# Nanobody replacements against an archaeal AAA+ lid domain

Target, the AAA ATPase AAA+ lid domain-containing protein from Candidatus Woesearchaeota archaeon: MSLEKNVDIDRLLDKMDLFSGAEIKAVCTEAGYFAIRANRFRIKHDDFAKAIEKVRRDEKLEGRDYMHMFG

Starting nanobody, with both chains numbered sequentially: QVQLVESGGGLVQAGGSLRLSCTASGRTSDNYVIAWFRQAPGKERDRVSAILLSGDLTWYHDSVKGRFTISRDNAKNTVYLQMNSLKPEDTAVYYCAARRLGRGGVPGKYDYWGQGTQVTVSS

Folding the sequences together gives this model.
């Protein structure tokens, strides 16, 4: 699945600071689900951003002490 | 340590095709973005395509979308850039670069760079 042309990929990647490899894979999966639920075949900036925040919330609920906050 | 070696550059007529390869050694996980950058003389280095290895998510700059395709062969530890419908404006040195994501990565930084491969498109 591809990202839309106007996705600011560098900014999104910076938001995954301190994520594990499993969490990064989860972000990619969740971003795809957001696009599919919206009846789209490309991932928009907001799909990826929402996926990052969803995984970050799940990380916090799993008892991790560190969270890297961006915007 | 990751070492990147580009290959596949050369001279081609406008409208032609080339396939660039970026072979990585020392990579032990999919927690990387592999990107192709290009730099023409006197210009800033620009990213033309990228692939997030963890989910095989691809990204393209508008100037190359529809003409360039990024892909990978995980068994060979290689990322490809298929360049079709080449234009003189595509003339540049092409670099592959790797950015580690998440833990152990540095925000905004591509940690590893190849030496570059020249692509020249004649009109």
């Amino acid at each position: 699945m591809s990202l839309e042309k106007n996705v600011d990929i560098d900014r999104l990647l910076d938001k995954m600071d301190l994520f594990s490899g499993a969490e990064i894979k989860a972000v990619c999966t969740e971003a795809g689900y957001f696009a599919i639920r919206a009846n789209r075949f490309r991932i928009k900036h907001d799909d990826f951003a929402k996926a990052i925040e969803k995984v970050r919330r799940d990380e916090k609920l799993e008892g991790r002490d560190y969270m890297h906050m961006f915007g | 340590q990751v070492q990147l070696v580009e290959s596949g550059g050369g001279l081609v007529q406008a409208g032609g095709s080339l396939r660039l390869s970026c072979t990585a050694s020392g990579r032990t996980s999919d927690n990387y973005v592999i990107a192709w950058f290009r730099q023409a003389p006197g210009k800033e280095r620009d990213r033309v395509s990228a692939i997030l290895l963890s989910g095989d998510l691809t990204w393209y700059h508008d100037s190359v979308k529809g003409r360039f395709t990024i892909s990978r062969d995980n068994a060979k530890n290689t990322v490809y850039l298929q360049m079709n419908s080449l234009k003189p404006e595509d003339t540049a040195v092409y670099y592959c670069a790797a950015r580690r994501l998440g833990r152990g990565g540095v925000p905004g930084k591509y940690d590893y760079w190849g030496q570059g491969t020249q692509v020249t498109v004649s009109s």

The structures and binding effects described here were calculated by computer, not measured in a laboratory.

## Trial 1: Arg100Asp and Arg103Gly

Both replacements fell in CDR3, and together they were strongly disfavored by the calculation, so the starting design remained the incumbent. Arg100 had no steady target contact. Arg103 had packed against the target's Leu18, bonded to that residue's backbone through its side chain, and paired backbone to backbone with Phe19. The variant had no reliable modelled placement, so its contacts cannot explain the result, though glycine certainly removes the side chain that reached Leu18.

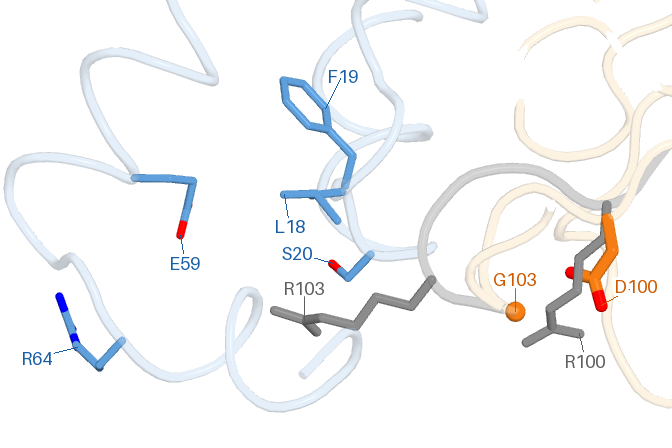
Arg100Asp and Arg103Gly near target residues Leu18, Phe19, Ser20, Glu59 and Arg64, with old side chains gray, new ones orange and target residues blue. Dashes in these pictures mark polar contacts in a single prediction; the text goes by what most predictions agree on, which may be fewer bonds.

## Trial 2: Leu57Glu and Arg103Lys

This pair, in CDR2 and CDR3, was predicted to bind worse, and the incumbent stayed. Leu57 had sat among the target's Met1, Cys28, Ile43 and Phe48. In a different modelled pose, Glu57 instead formed a salt bridge with Arg64, a hydrogen bond to His68 and packing with Arg64 and Met67. Lys103 kept none of Arg103's steady contacts. The likely problem is that an acid cannot replace leucine in a greasy pocket, and its new polar contacts did not make up the difference.

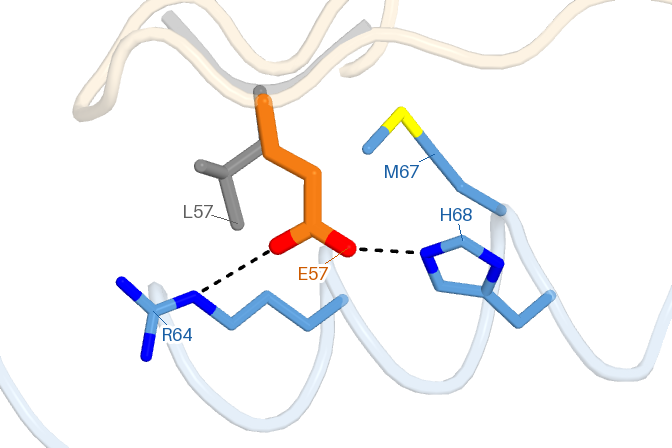
Leu57Glu near target residues Arg64, Met67 and His68, with the old binder laid onto the new pose.

## Trial 3: Leu101Val and Pro107Arg

These two CDR3 replacements were together expected to enhance affinity, and the variant became the incumbent. Val101 kept Leu101's packing against the target's Leu13 and Ile24. Arg107 kept Pro107's packing on Asp14 and added a salt bridge with Asp17. That new charge pairing probably helped, since arginine suits an acidic patch, but the pair was not separated. Elsewhere, Tyr110 gained a hydrogen bond to Asp10, while Leu52 exchanged Leu13 for Cys28.

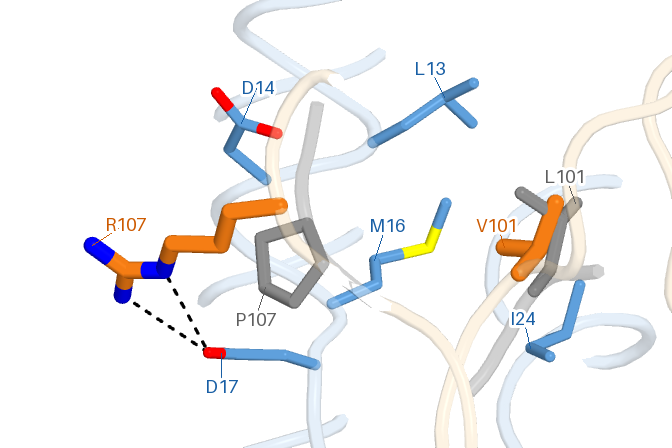
Leu101Val and Pro107Arg near target residues Leu13, Asp14, Met16, Asp17 and Ile24.

## Trial 4: Gly55Asn and Gly102Phe

Replacing these glycines, one in CDR2 and one in CDR3, was expected to reduce affinity greatly; the incumbent was unchanged. Gly55 had only brushed the target's Cys28, and Gly102 had lain lightly against Met16, Asp17, Leu18, Phe19 and Ile24. No dependable pose emerged for the variant. Crowding is a plausible cause, because both new side chains are much larger than glycine, but the model cannot show it.

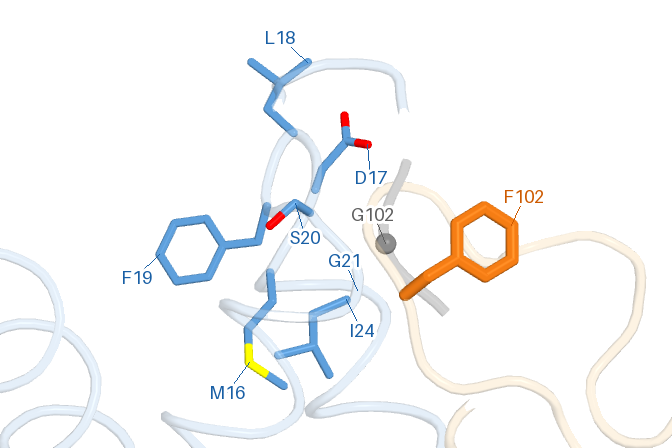
Gly102Phe near target residues Met16, Asp17, Leu18, Phe19, Ser20, Gly21 and Ile24.

## Trial 5: Asn31Asp and Arg103Gly

With one replacement in CDR1 and the other in CDR3, this variant was predicted to bind far worse and was not carried forward. Asn31 had packed on the target's Ile24; Asp31 made only slight contact with Gly21. Gly103 kept backbone hydrogen bonds with Asp17 and Phe19 but lost the side-chain contacts with Leu18. The result may reflect that missing side chain, although the change at 31 could have contributed. Val101 gained packing on Met16.

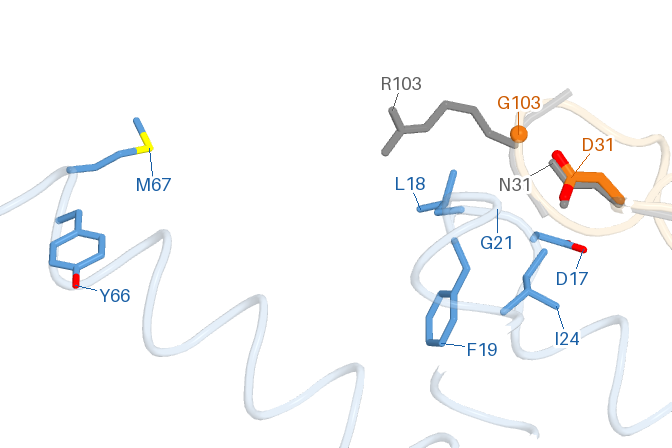
Asn31Asp and Arg103Gly near target residues Asp17, Leu18, Phe19, Gly21, Ile24, Tyr66 and Met67.

## Trial 6: Arg99Gln and Arg107Pro

This CDR3 pair was heavily disfavored by the calculation, leaving the incumbent in place. Arg99 had formed salt bridges with the target's Asp10 and Asp14 and packed on Leu13; Gln99 only grazed Leu13. Pro107 packed on Asp14 and Asp17 but could not keep Arg107's salt bridge with Asp17. Loss of positive charge opposite three acids is the likely reason, with the share of each replacement unresolved.

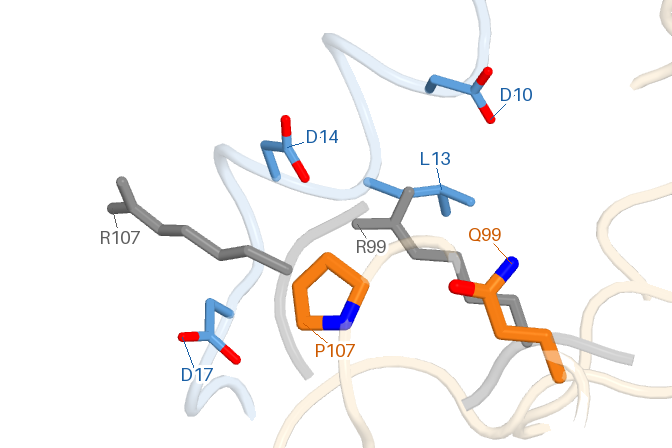
Arg99Gln and Arg107Pro near target residues Asp10, Leu13, Asp14 and Asp17.

## Trial 7: Gly26Lys and Arg99Tyr

The combination of a CDR1 and a CDR3 replacement was expected to reduce affinity by a large margin, and the incumbent held. Position 26 had no steady target contact before or after. At 99, tyrosine lost arginine's salt bridges with Asp10 and Asp14 and kept only a faint touch on Leu13. An aromatic ring without a positive charge probably cannot answer those acids. Leu52, Leu57 and Thr58 also lost some contacts nearby.

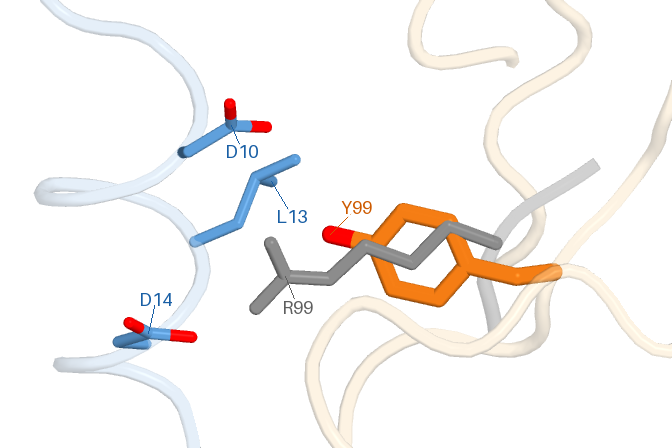
Arg99Tyr near target residues Asp10, Leu13 and Asp14.

## Trial 8: Asn31Ser and Val101Ile

Here a CDR1 and a CDR3 replacement left predicted binding about the same, so the incumbent was retained. Ser31 touched the target's Gly21 and Ile24 only lightly, whereas Asn31 had packed on Ile24. Ile101 kept Val101's contacts with Leu13 and Ile24 and added Met16. The extra greasy contact may have offset the weaker one at 31. Trp59 also gained Ile9, while Leu52 lost Cys28.

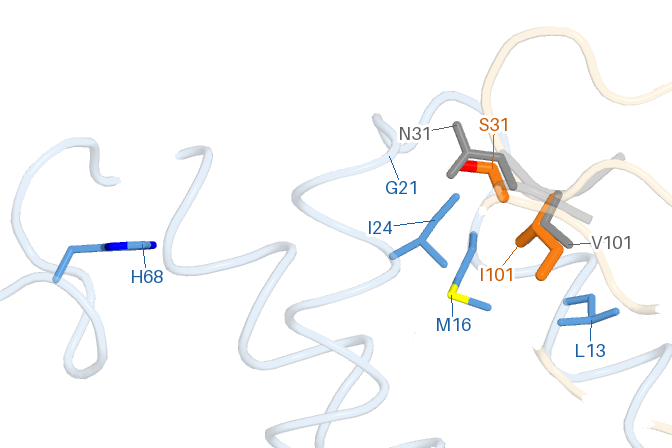
Asn31Ser and Val101Ile near target residues Leu13, Met16, Gly21, Ile24 and His68.

## Trial 9: Leu57Glu and Gly108Ser

This CDR2 and CDR3 pair was predicted to bind far worse; the incumbent continued. Leu57 had packed on the target's Met1, Leu3, Cys28, Ile43 and Phe48, while Gly108 had used its backbone to bond with Asp14. The variant's placement was too uncertain to trace what replaced these contacts. Putting a charged glutamate among mostly nonpolar residues is a likely penalty, but the effect of Ser108 was not isolated.

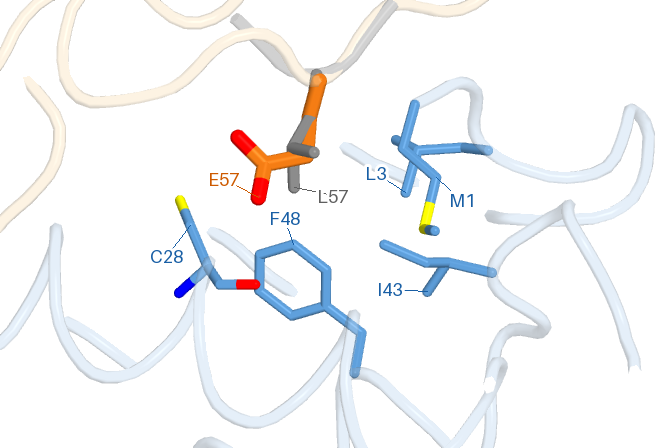
Leu57Glu near target residues Met1, Leu3, Cys28, Ile43 and Phe48, with the variant laid onto the earlier design's pose.

## Trial 10: Ser29Tyr and Thr58Leu

Together, these CDR1 and CDR2 replacements were disfavored by the calculation, and the incumbent remained. Residue 29 had no steady target contact in either form. Leu58 preserved Thr58's backbone hydrogen bonds with the target's Met1 and Leu3 and added packing on Ser2. A greasy side chain against a polar serine probably offered little. Trp59 also lost its side-chain hydrogen bond to the backbone of Lys5.

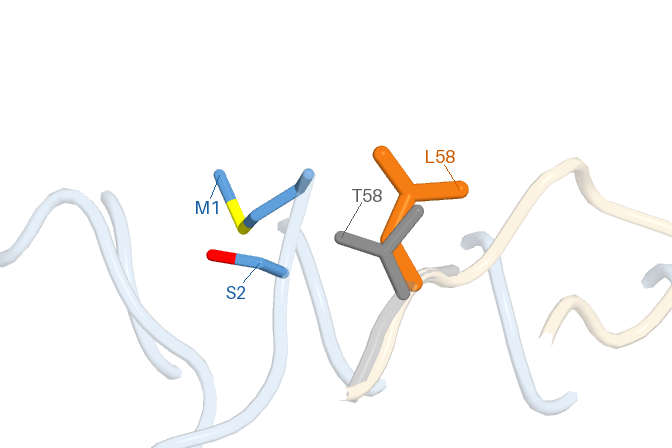
Thr58Leu near target residues Met1 and Ser2.

## Trial 11: Gly104Phe and Tyr110Asn

Both changes lay in CDR3, and the variant was expected to bind far more weakly, so it was set aside. Gly104 had made no steady contact; Phe104 packed on the target's Ala22 and Ala26 as the modelled pose shifted. Tyr110 had bonded to Asp10, but Asn110 merely brushed Tyr66. Arg107 lost its packing on Asp14, and Gly108 its backbone hydrogen bond there. The bulky phenylalanine may have gained its contacts at the expense of these.

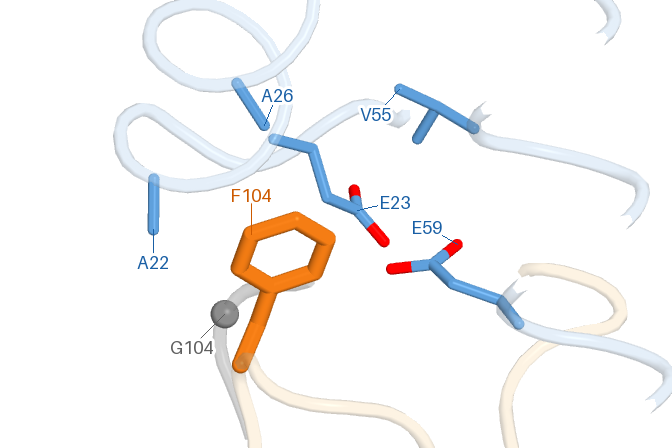
Gly104Phe near target residues Ala22, Glu23, Ala26, Val55 and Glu59, with the old binder laid onto the new pose.

## Trial 12: Tyr32Asn and Gly104Leu

This CDR1 and CDR3 pair was predicted to bind worse, and the incumbent was kept. Neither position touched the target steadily before or after replacement. Val101 gained packing on Met16, while Trp59 lost its hydrogen bond to the backbone of Lys5. These modest changes do not clearly account for the outcome.

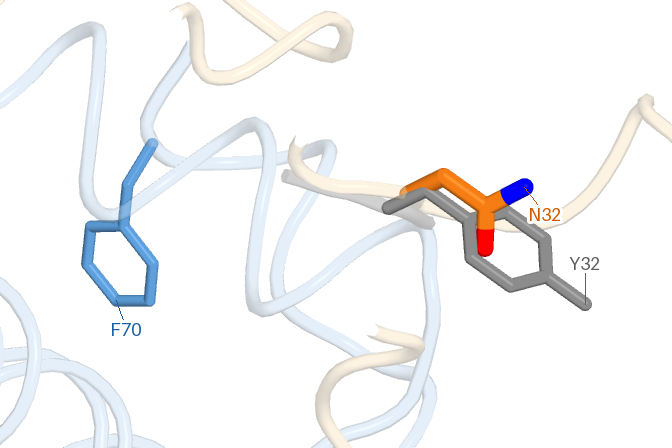
Tyr32Asn near target residue Phe70.

## Trial 13: Gly55Leu and Thr58Phe

These two CDR2 replacements were strongly disfavored by the calculation, with no change of incumbent. Gly55 had just grazed the target's Cys28, and Thr58 had exchanged backbone hydrogen bonds with Met1 and Leu3. The variant gave no trustworthy pose, so the fate of those contacts is unknown. Two much larger side chains may have been hard to accommodate.

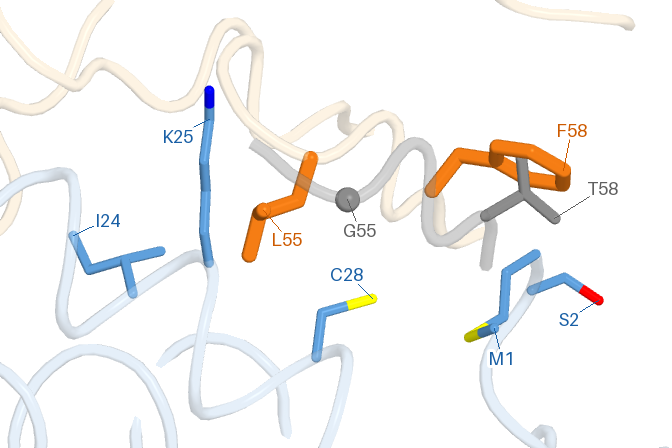
Gly55Leu and Thr58Phe near target residues Met1, Ser2, Ile24, Lys25 and Cys28.

## Trial 14: Ser54Phe and Tyr110His

With replacements in CDR2 and CDR3, this variant was predicted to bind better and became the new incumbent. Ser54 had lightly touched the target's Ile24, Lys25 and Cys28; Phe54 packed firmly on Ile24 and Cys28. His110 only brushed Asp10, losing Tyr110's hydrogen bond. The larger greasy surface at 54 is the likelier source of the gain, though the pair was not separated. Around it, Leu52 gained Leu3 and lost Cys28, and Trp59 gained Ile9.

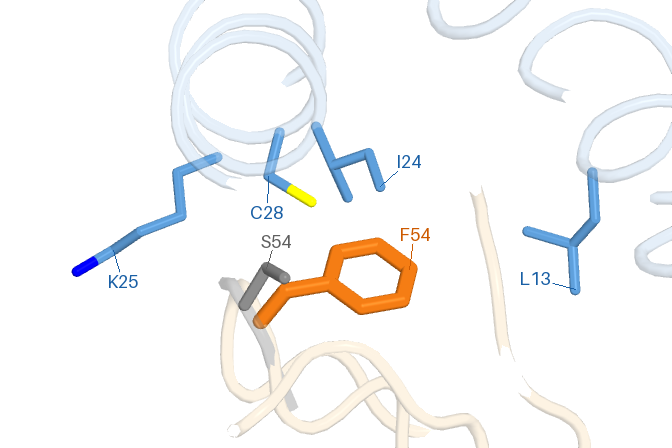
Ser54Phe near target residues Leu13, Ile24, Lys25 and Cys28.

## Trial 15: Asp56Leu and Arg99Ile

This CDR2 and CDR3 combination was expected to reduce affinity severely, and the incumbent stood. Asp56 had barely met the target's Met1, whereas Arg99 had held salt bridges with Asp10 and Asp14 and packed on Leu13. No reliable pose was available for the variant. Still, isoleucine carries no charge to pair with the two acids, which probably mattered.

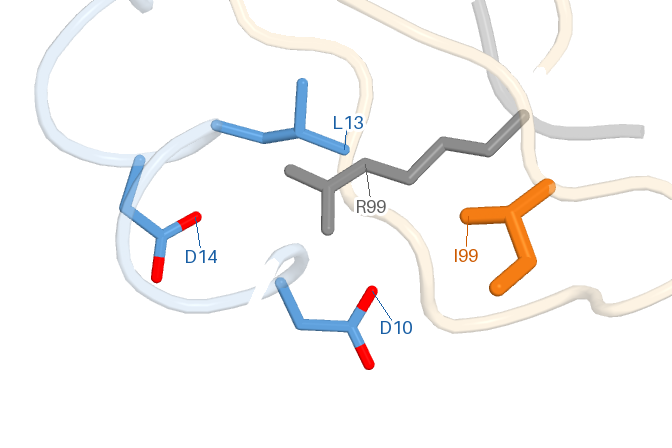
Arg99Ile near target residues Asp10, Leu13 and Asp14.

## Trial 16: Phe54Pro and Arg103Gly

Replaced together, these CDR2 and CDR3 residues gave a variant predicted to bind far worse, so it was not adopted. Pro54 packed on the target's Ile24 and Lys25, giving up Phe54's contact with Cys28. Gly103 retained the backbone bonds with Phe19 but lost those with Asp17 and the packing on Leu18. Arg107 also lost its contacts with Asp14 and Asp17. Smaller side chains at both sites may have weakened the fit, but their effects cannot be divided.

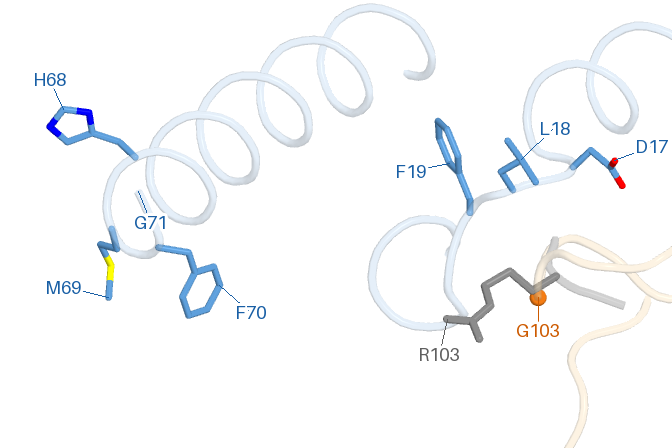
Arg103Gly near target residues Asp17, Leu18, Phe19, His68, Met69, Phe70 and Gly71.

## Trial 17: Leu52Glu and Thr58Ala

The calculation strongly disfavored this CDR2 pair, and the incumbent was untouched. Leu52 had packed on the target's Leu3 and Phe48; Thr58 had formed backbone hydrogen bonds with Met1 and Leu3. The variant could not be placed with confidence. A charged glutamate facing those nonpolar side chains is a plausible cause, while the contribution of Ala58 remains unknown.

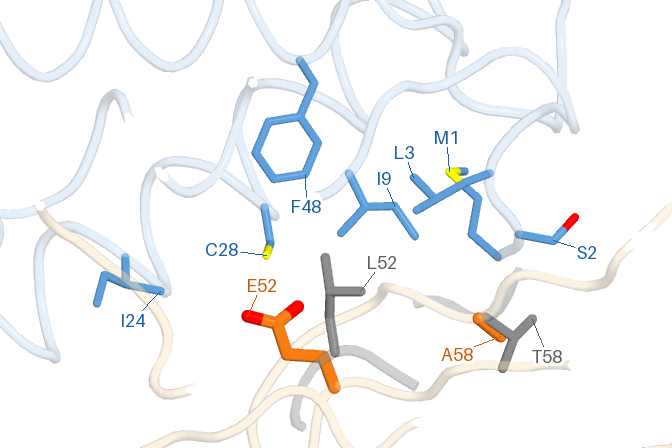
Leu52Glu and Thr58Ala near target residues Met1, Ser2, Leu3, Ile9, Ile24, Cys28 and Phe48, with the variant laid onto the earlier design's pose.

## Trial 18: Phe54Pro and Val101Leu

This CDR2 and CDR3 pair was expected to reduce affinity sharply, and the incumbent was retained. Leu101 kept Val101's packing on the target's Leu13 and Ile24. Pro54 again held Ile24 and took up Lys25 in place of Cys28, while Leu52 lost Leu3. Because the contacts at 101 were preserved, loss of the aromatic ring at 54 is the likelier cause, though not a proven one.

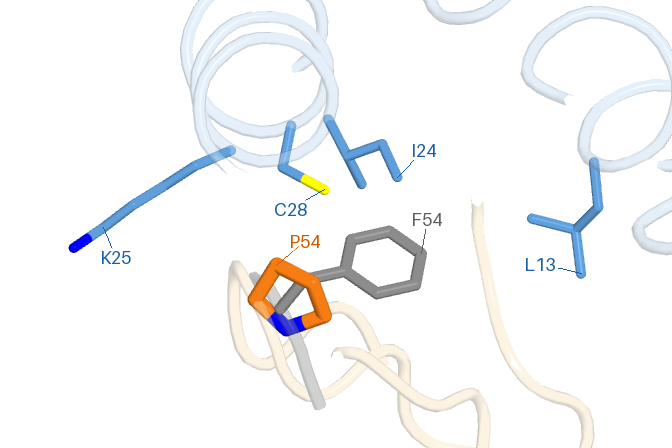
Phe54Pro near target residues Leu13, Ile24, Lys25 and Cys28.

## Trial 19: Val33Thr and Leu52Ile

Subtle as they look, these CDR1 and CDR2 replacements were together predicted to bind far worse, and the incumbent was not displaced. Thr33 only skimmed the target's Leu13, where Val33 had packed. Ile52 kept Phe48 but lost Leu3. Threonine's added polarity may suit the greasy Leu13 poorly, but the contacts do not fully explain so large an effect.

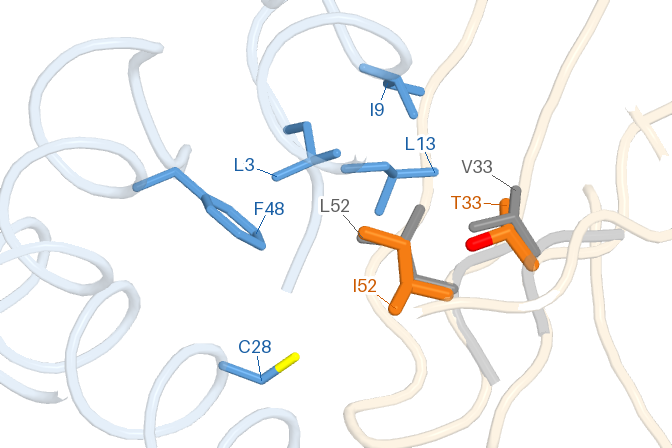
Val33Thr and Leu52Ile near target residues Leu3, Ile9, Leu13, Cys28 and Phe48.

## The final design

The overall best was the variant from Trial 14, carrying Ser54Phe, Leu101Val, Pro107Arg and Tyr110His. It was predicted to bind far better than the starting nanobody.

Final nanobody: QVQLVESGGGLVQAGGSLRLSCTASGRTSDNYVIAWFRQAPGKERDRVSAILLFGDLTWYHDSVKGRFTISRDNAKNTVYLQMNSLKPEDTAVYYCAARRVGRGGVRGKHDYWGQGTQVTVSS

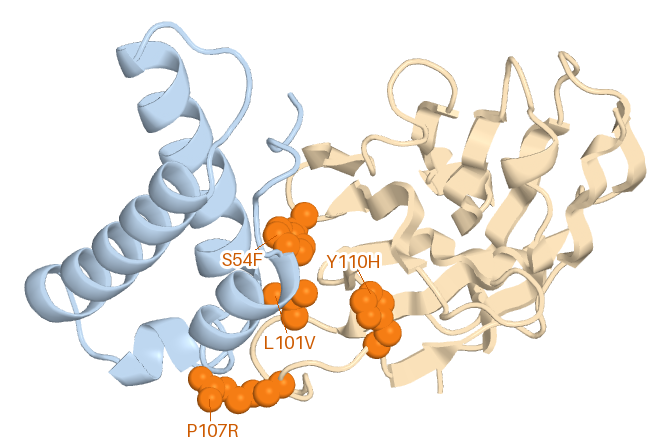
The whole final complex, with the target pale blue, the binder pale orange and the side chains that differ from the start shown as orange spheres.

## What this target wants from a binder

The predictions favor positive charge in CDR3 facing the target's acids. Arg99 pairs with Asp10 and Asp14, and glutamine, tyrosine and isoleucine there all appeared in much poorer variants. Arg107 adds Asp17. Arg103 also looks worth keeping for its contact with Leu18: glycine and lysine both fared worse, always alongside another change.

The nonpolar surface calls for greasy side chains. Leu57 and Leu52 serve the region around Leu3 and Phe48, where glutamate fared badly at either position; even isoleucine at 52 did so, though paired with Val33Thr. Phe54 suits Ile24 and Cys28, while proline there was disfavored twice. Position 101 seems more tolerant, since valine, isoleucine and leucine all keep Leu13 and Ile24.

Bulk at Gly55, Gly102 and Gly104 is best avoided, as is replacing Thr58, whose backbone meets Met1 and Leu3. These cautions come from paired replacements, so none is settled for a single residue. The value of His110 likewise remains open.